Engineer: The target is a bacterial GDP-mannose mannosyl hydrolase: MAVVTGVGVIIVNPQGEILLGKRCGRHAPFWSIPGGHLDAGETFEQCAQREIAEETGLLIDAPRFVGVSNNLQTWRAEGKHTVSVCLQVAHPGGQAELKEPDKCAEWRWCSPEHLPEPHFEASRTAIRLWLSGQAYLPNA

The starting nanobody, numbered sequentially like the target, is: QLQLVESGGGLVQAGGSMRLSCAASGTIRYYSLGWHRQAPGKQRELVAKIRFGFPFYDDSVKGRFTISRDNTKNTVYLQMNSLKVEDTAVYYCAAAPLADGDFEYWGQGTQVTVSS

Here is the predicted structure of the unmutated complex.
Amino acid sequence: MAVVTGVGVIIVNPQGEILLGKRCGRHAPFWSIPGGHLDAGETFEQCAQREIAEETGLLIDAPRFVGVSNNLQTWRAEGKHTVSVCLQVAHPGGQAELKEPDKCAEWRWCSPEHLPEPHFEASRTAIRLWLSGQAYLPNA
Amino acid sequence: QLQLVESGGGLVQAGGSMRLSCAASGTIRYYSLGWHRQAPGKQRELVAKIRFGFPFYDDSVKGRFTISRDNTKNTVYLQMNSLKVEDTAVYYCAAAPLADGDFEYWGQGTQVTVSS
């Protein structure tokens, strides 16, 4: 089983809220930041731009590094091991569209201090890195 | 435009404590707040920052300094305990919009001098 690199993107509006998606289908009703798997040959920034456009229609520019998470909870629960590179970016304006409605039921601007539940742990970890300014939180 | 004014600096003996305050001209709700310091001949360095209620500290001050904020008074604080001579510097209050991430607004600084 290969370890896969993901990119998660914290999109921040002027009020300090972040964009979260509510999963539908198999992972309903978990909430997470948008993102996806890194393709061969992409930079992290290119991956972020591609995934955000595919999922939301938003055109983000110059996302900035936040930190890295080793997502062992998902490995223990589902047998999938990802390492996430977490980036942040200012909201570019416009509304997030439900471009992939079979995977995401809703986009919502949420306070990072009051995350909607249930929440994917990889996403929760990315938000903690962003809030604290730490580049990495060791696994217990 | 957000204006920041530091106060509370001065002379203190090593091992002592001091509390810095930074008053903002408007709401700080939509900002990350931080304290930086610059010793003579050195580069300005981040000491502490706080995003919402979540603080971050440089390793050199961790356990000794505490950053806090009061959004209703538009004020950010730096409590400095167990002060060392190497903490001597001009301390600057700074603010960064939450969406942009970079510190854009700076105070004029307050001198902290730690004597042995």

All structures and binding effects here are computed rather than measured.

What does the binder mutation Phe56→Asn do in CDR2?

Analyst: Phe56 only grazes the target's Ser132 and Gly133. Predicted affinity rises with asparagine, so the mutation is kept. The contacts stay just as light and don't explain the gain, though a small polar side chain may suit this edge better than a hydrophobic ring.

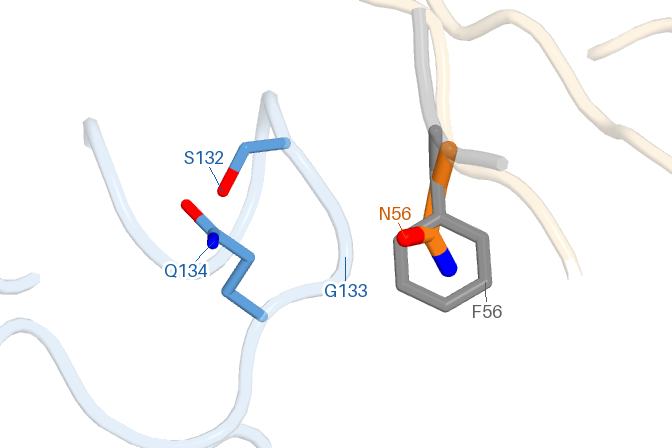
Phe56→Asn, with the old side chain gray, the new one orange and target Ser132, Gly133 and Gln134 blue. Throughout, dashed lines are the polar contacts of just the one model drawn; the text goes by what most predictions agree on, which may be fewer bonds.

Engineer: With Asn56 in place, what about Pro97→Leu in CDR3?

Analyst: Pro97 has no lasting contact with the target. Predicted affinity falls sharply, and proline stays. The variant cannot be placed on the target with confidence. Proline restricts the backbone, so it may hold CDR3 in the shape its neighbours need.

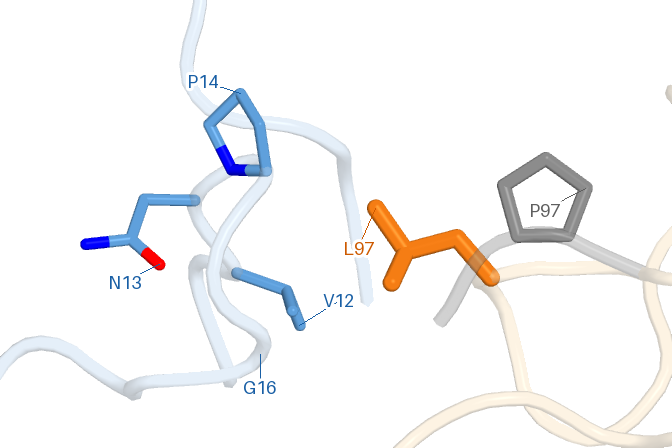
Pro97→Leu, with target Val12, Asn13, Pro14 and Gly16.

Engineer: And Phe54→Leu in CDR2?

Analyst: Phe54 rests against the target's Leu131, in a helix. The modelled interaction gets much weaker, so leucine is dropped. No reliable pose emerges. Leucine is also hydrophobic, which suggests that the ring's reach or flat face matters here.

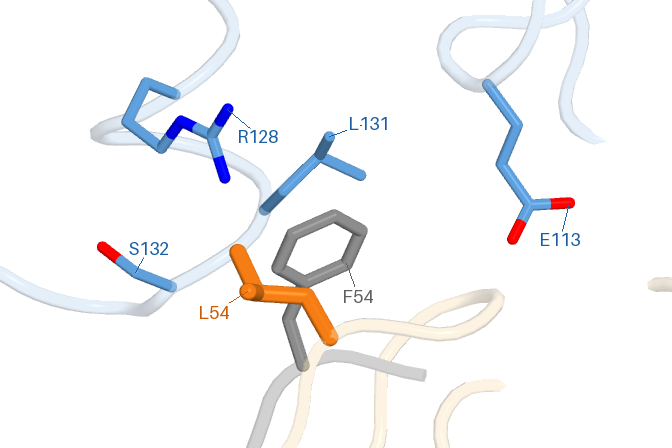
Phe54→Leu, with target Glu113, Arg128, Leu131 and Ser132.

Engineer: How does Arg51→Trp fare, in the same loop?

Analyst: Arg51 lies against the target's Trp130 and hydrogen-bonds to its backbone. The modelled interface deteriorates badly, and arginine stays. The variant's placement is uncertain, but a rigid indole probably cannot put a hydrogen-bond donor where the long, flexible arginine does.

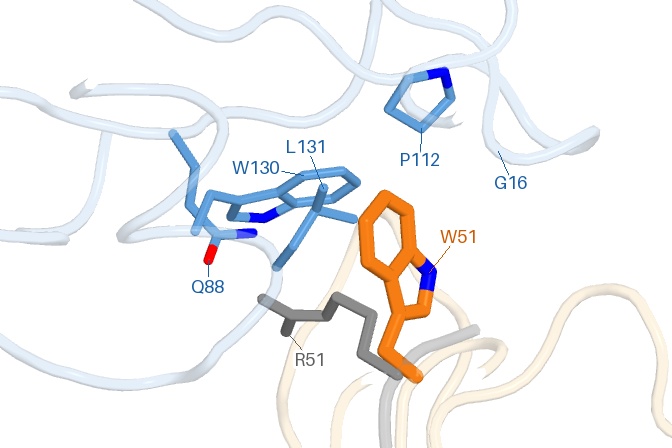
Arg51→Trp laid onto the earlier design's pose, with target residues including Trp130 and Leu131.

Engineer: What about Arg51→Ile?

Analyst: This replaces the same arginine, with its packing and hydrogen bond at target Trp130. Predicted affinity decreases steeply, and the mutation is discarded. Again there is no dependable pose. Isoleucine's short side chain cannot donate a hydrogen bond, which may account for the loss.

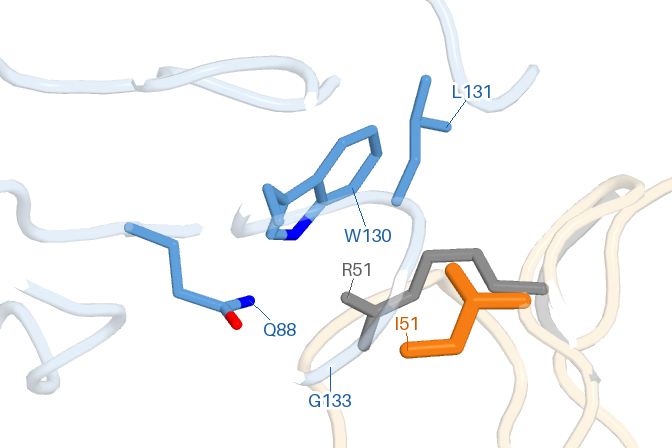
Arg51→Ile laid onto the earlier design's pose, with target Gln88, Trp130, Leu131 and Gly133.

Engineer: What happens with Phe54→Tyr?

Analyst: The phenylalanine sits against target Leu131. With tyrosine the modelled interface improves, and Tyr54 joins Asn56 in the best design so far. Its partner is still Leu131, so the contacts don't explain the gain. Plausibly the ring preserves the packing while the hydroxyl suits a partly exposed position.

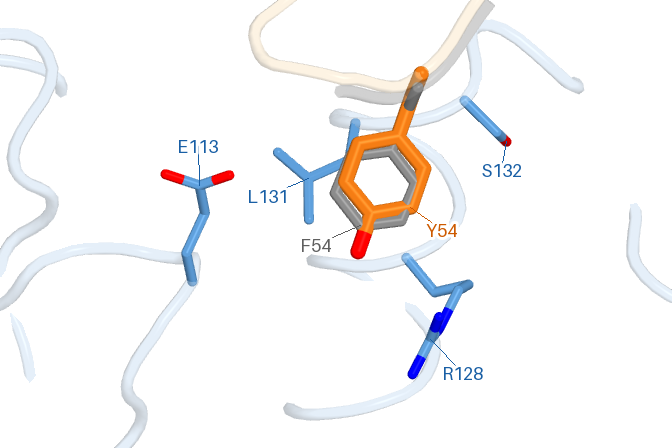
Phe54→Tyr, with target Glu113, Arg128, Leu131 and Ser132.

Engineer: And from there, Tyr54→Trp?

Analyst: Tyr54 leans on target Leu131. Predicted affinity is essentially unchanged, so tyrosine stays. Tryptophan reaches the target's Ser132 as well as Leu131, without evident benefit. Given the leucine trial, this position seems to favor an aromatic ring, with little to gain from a larger one.

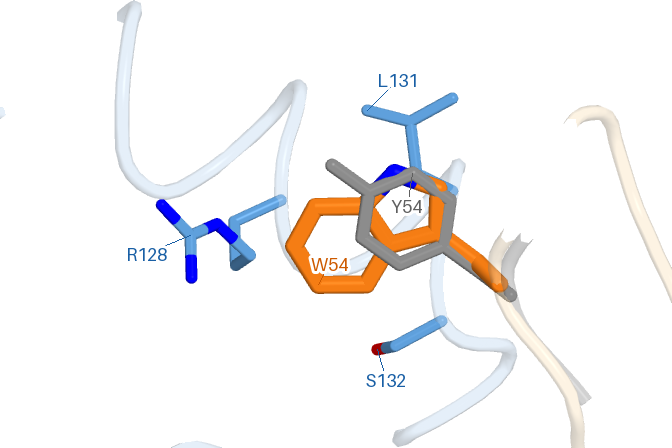
Tyr54→Trp, with target Arg128, Leu131 and Ser132.

Engineer: What does Tyr30→Asn do in CDR1?

Analyst: Tyr30 lies against Gln15 in a target loop. The modelled interaction gets weaker, and tyrosine is retained. Asparagine still meets Gln15, but probably offers it less surface than the broad ring does.

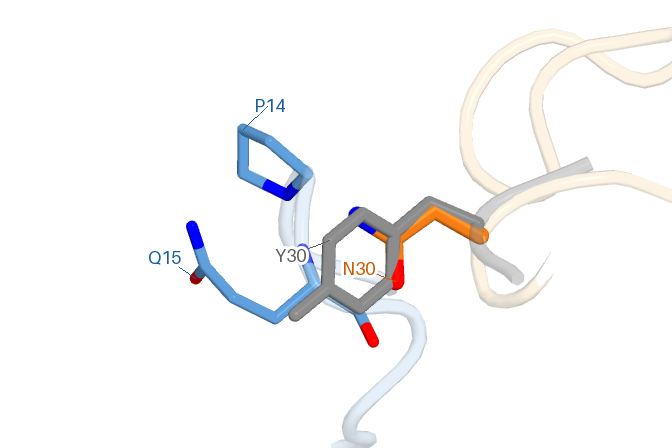
Tyr30→Asn, with target Pro14 and Gln15.

Engineer: How about Phe52→Leu in CDR2?

Analyst: Phe52 nestles among the target's Pro112, Glu113, Trp130 and Leu131. Predicted affinity falls, so phenylalanine stays. Leucine keeps Glu113 and Leu131 but loses Pro112 and Trp130. The binder's Asp100 gains a salt bridge to target Arg64, apparently too little to offset the lost hydrophobic packing.

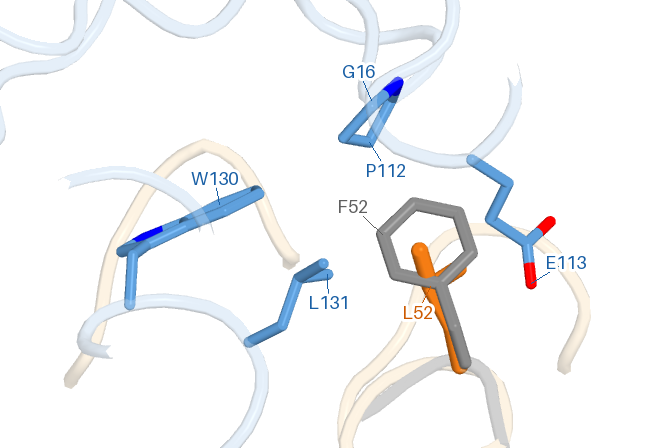
Phe52→Leu, with target Gly16, Pro112, Glu113, Trp130 and Leu131.

Engineer: What comes of Gly101→Ala in CDR3?

Analyst: Gly101 only brushes Arg64, on a target strand. Predicted affinity increases, and Ala101 is carried forward with Tyr54 and Asn56. Alanine now packs against Arg64. Its methyl group likely fills a small gap, and it may also steady the loop, since alanine is less flexible than glycine.

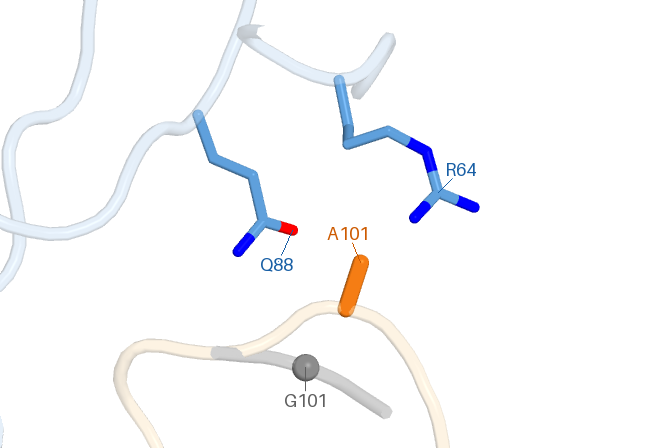
Gly101→Ala, with target Arg64 and Gln88.

Engineer: And nearby, Ala99→Asn?

Analyst: Ala99 sits against the target's Val12 and Ala90, both in strands. The modelled interface deteriorates, so alanine remains. Asparagine keeps both partners and adds the target's Asn13 and Pro14. A polar amide on this hydrophobic patch may cost more in lost hydration than the extra contact returns.

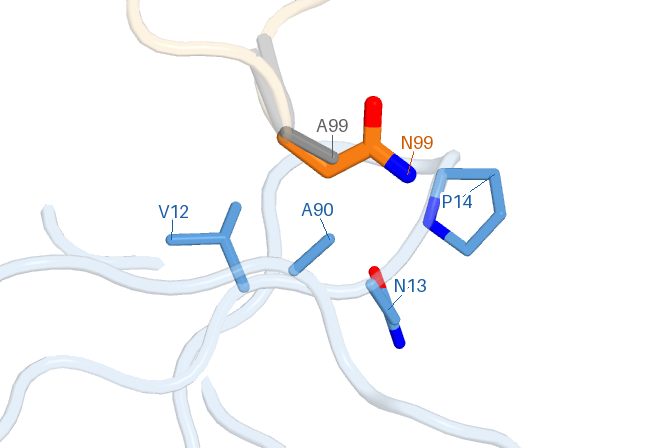
Ala99→Asn, with target Val12, Asn13, Pro14 and Ala90.

Engineer: What is the effect of Tyr30→Ser?

Analyst: The tyrosine rests on target Gln15. There is a large fall in predicted affinity, and Tyr30 stays. Serine merely skims the target's Pro14 and Gln15, and the binder's Phe52 loses a contact it has by now with target Gly16. With asparagine costing less than serine, side-chain bulk seems to help seat this target loop.

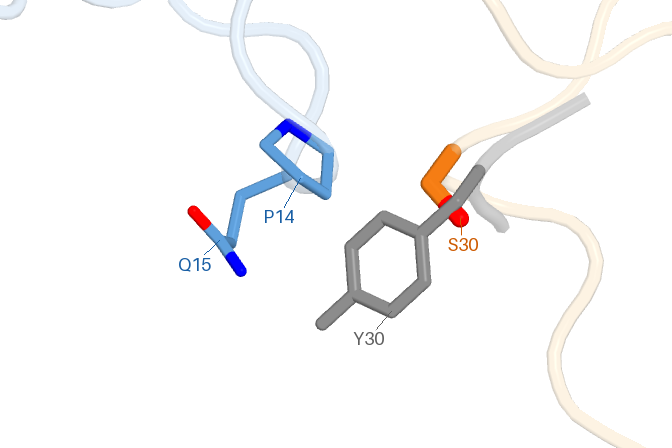
Tyr30→Ser, with target Pro14 and Gln15.

Engineer: How does Ala99→Glu turn out?

Analyst: The alanine's partners are again target Val12 and Ala90. Predicted affinity decreases, and the mutation is left out. Glutamate touches both, adds target Pro14, and forms a hydrogen bond involving backbone with target Gln88. As with asparagine, added contacts bring no gain, suggesting that this spot prefers something small and nonpolar.

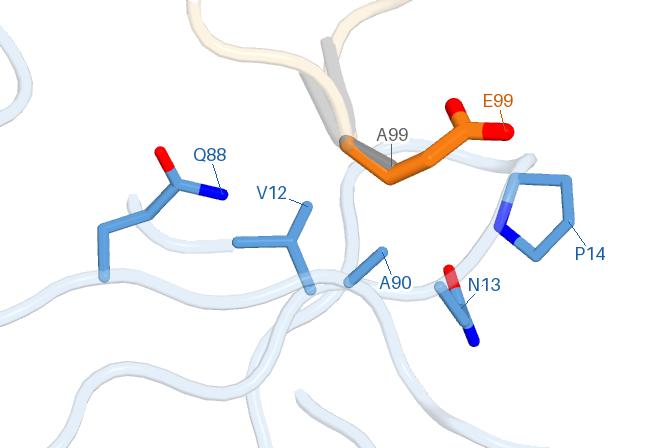
Ala99→Glu, with target Val12, Asn13, Pro14, Gln88 and Ala90.

Engineer: What about Lys49→His in CDR2?

Analyst: Lys49 makes only glancing contact with target Gly133. The modelled interaction becomes far weaker, so lysine is kept. Histidine lightly touches the target's Ser132 and Gly133, which doesn't explain so large a loss. Lysine's charge or its support of the loop might matter.

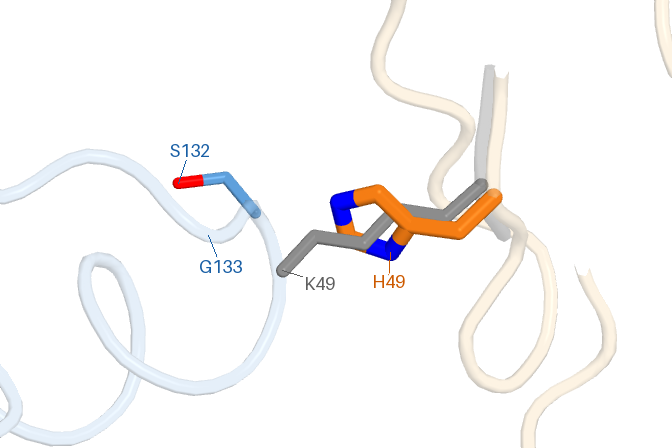
Lys49→His, with target Ser132 and Gly133.

Engineer: What does Phe52→Leu do now that Ala101 is present?

Analyst: In the best design so far, Phe52 contacts the target's Gly16, Pro112, Glu113, Trp130 and Leu131. Predicted affinity falls again, and phenylalanine stays. Leucine holds on to Glu113 alone. The ring appears to bridge separate stretches of the target chain that leucine cannot span.

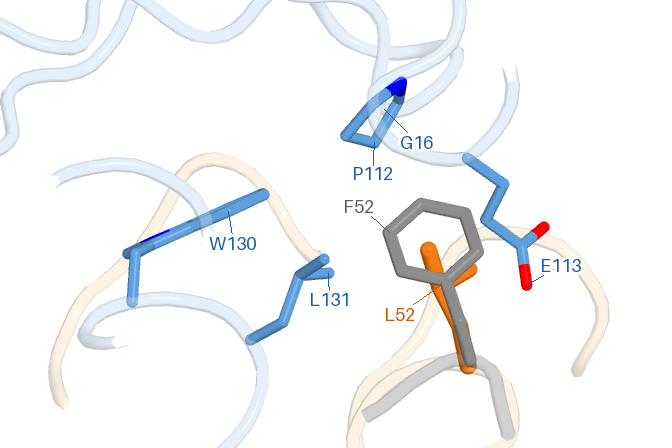
Phe52→Leu, with target Gly16, Pro112, Glu113, Trp130 and Leu131.

Engineer: And Arg51→Phe?

Analyst: Arg51 still packs against target Trp130 and bonds to its backbone. The modelled interface deteriorates greatly, so arginine remains. Phenylalanine touches Trp130 and Leu131 without that hydrogen bond, and the nanobody shifts.

In the new pose, binder Arg29 meets target Gln15, binder Tyr30 moves from Gln15 to Pro14, and binder Gly53 makes a backbone hydrogen bond to target Glu113. The binder's Leu98 and Ala99 lose target Gly16 and Val12, respectively. Together with the tryptophan and isoleucine trials, this suggests that arginine's hydrogen bond anchors the pose.

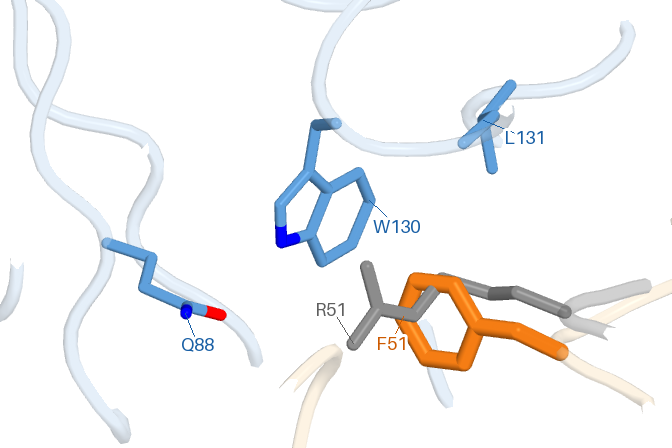
Arg51→Phe, with target Gln88, Trp130 and Leu131.

Engineer: Which design is best overall?

Analyst: The one carrying Phe54→Tyr, Phe56→Asn and Gly101→Ala. Its predicted affinity is far above that of the starting design, and its interface is modelled with confidence.

Its sequence is: QLQLVESGGGLVQAGGSMRLSCAASGTIRYYSLGWHRQAPGKQRELVAKIRFGYPNYDDSVKGRFTISRDNTKNTVYLQMNSLKVEDTAVYYCAAAPLADADFEYWGQGTQVTVSS

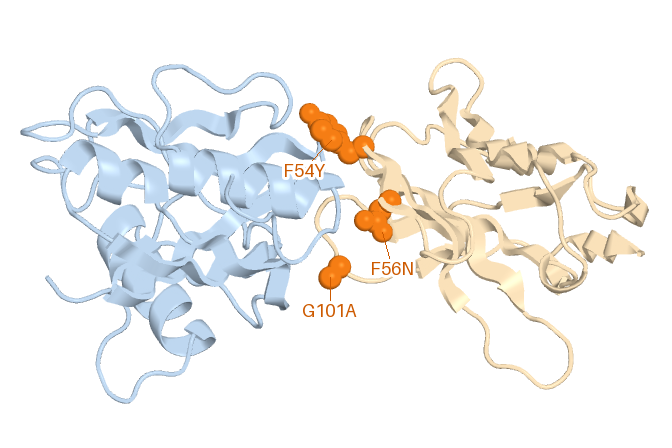
The final complex, with the target pale blue, the binder pale orange and the side chains that differ from the start as orange spheres.

Engineer: So what does this target want from a binder?

Analyst: The predictions favor a CDR2 that grips the target's helix at Trp130 and Leu131. Binder position 51 does best with arginine, which hydrogen-bonds to the Trp130 backbone. Position 52 suits a phenylalanine reaching from that helix to the target's Gly16, Pro112 and Glu113. Position 54 favors an aromatic ring against Leu131, with tyrosine and tryptophan about equal. At 56, asparagine is preferred to phenylalanine, and in the final model it hydrogen-bonds to the backbone of target Ser132.

In the other loops, the predictions favor a bulky Tyr30 against target Gln15, a small nonpolar Ala99 on target Val12 and Ala90, and Ala101 against target Arg64. The binder's Leu98 also rests on target Gly16, and its Asp102 forms a salt bridge with Arg64, though no trial tests either.

The predictions argue against hydrophobic replacements for the binder's Arg51, giving up the rings at 30, 52 or 54, and larger polar side chains at 99. They also favor keeping Pro97 and Lys49: both have little direct contact with the target, yet the replacement tried at each greatly lowers predicted affinity.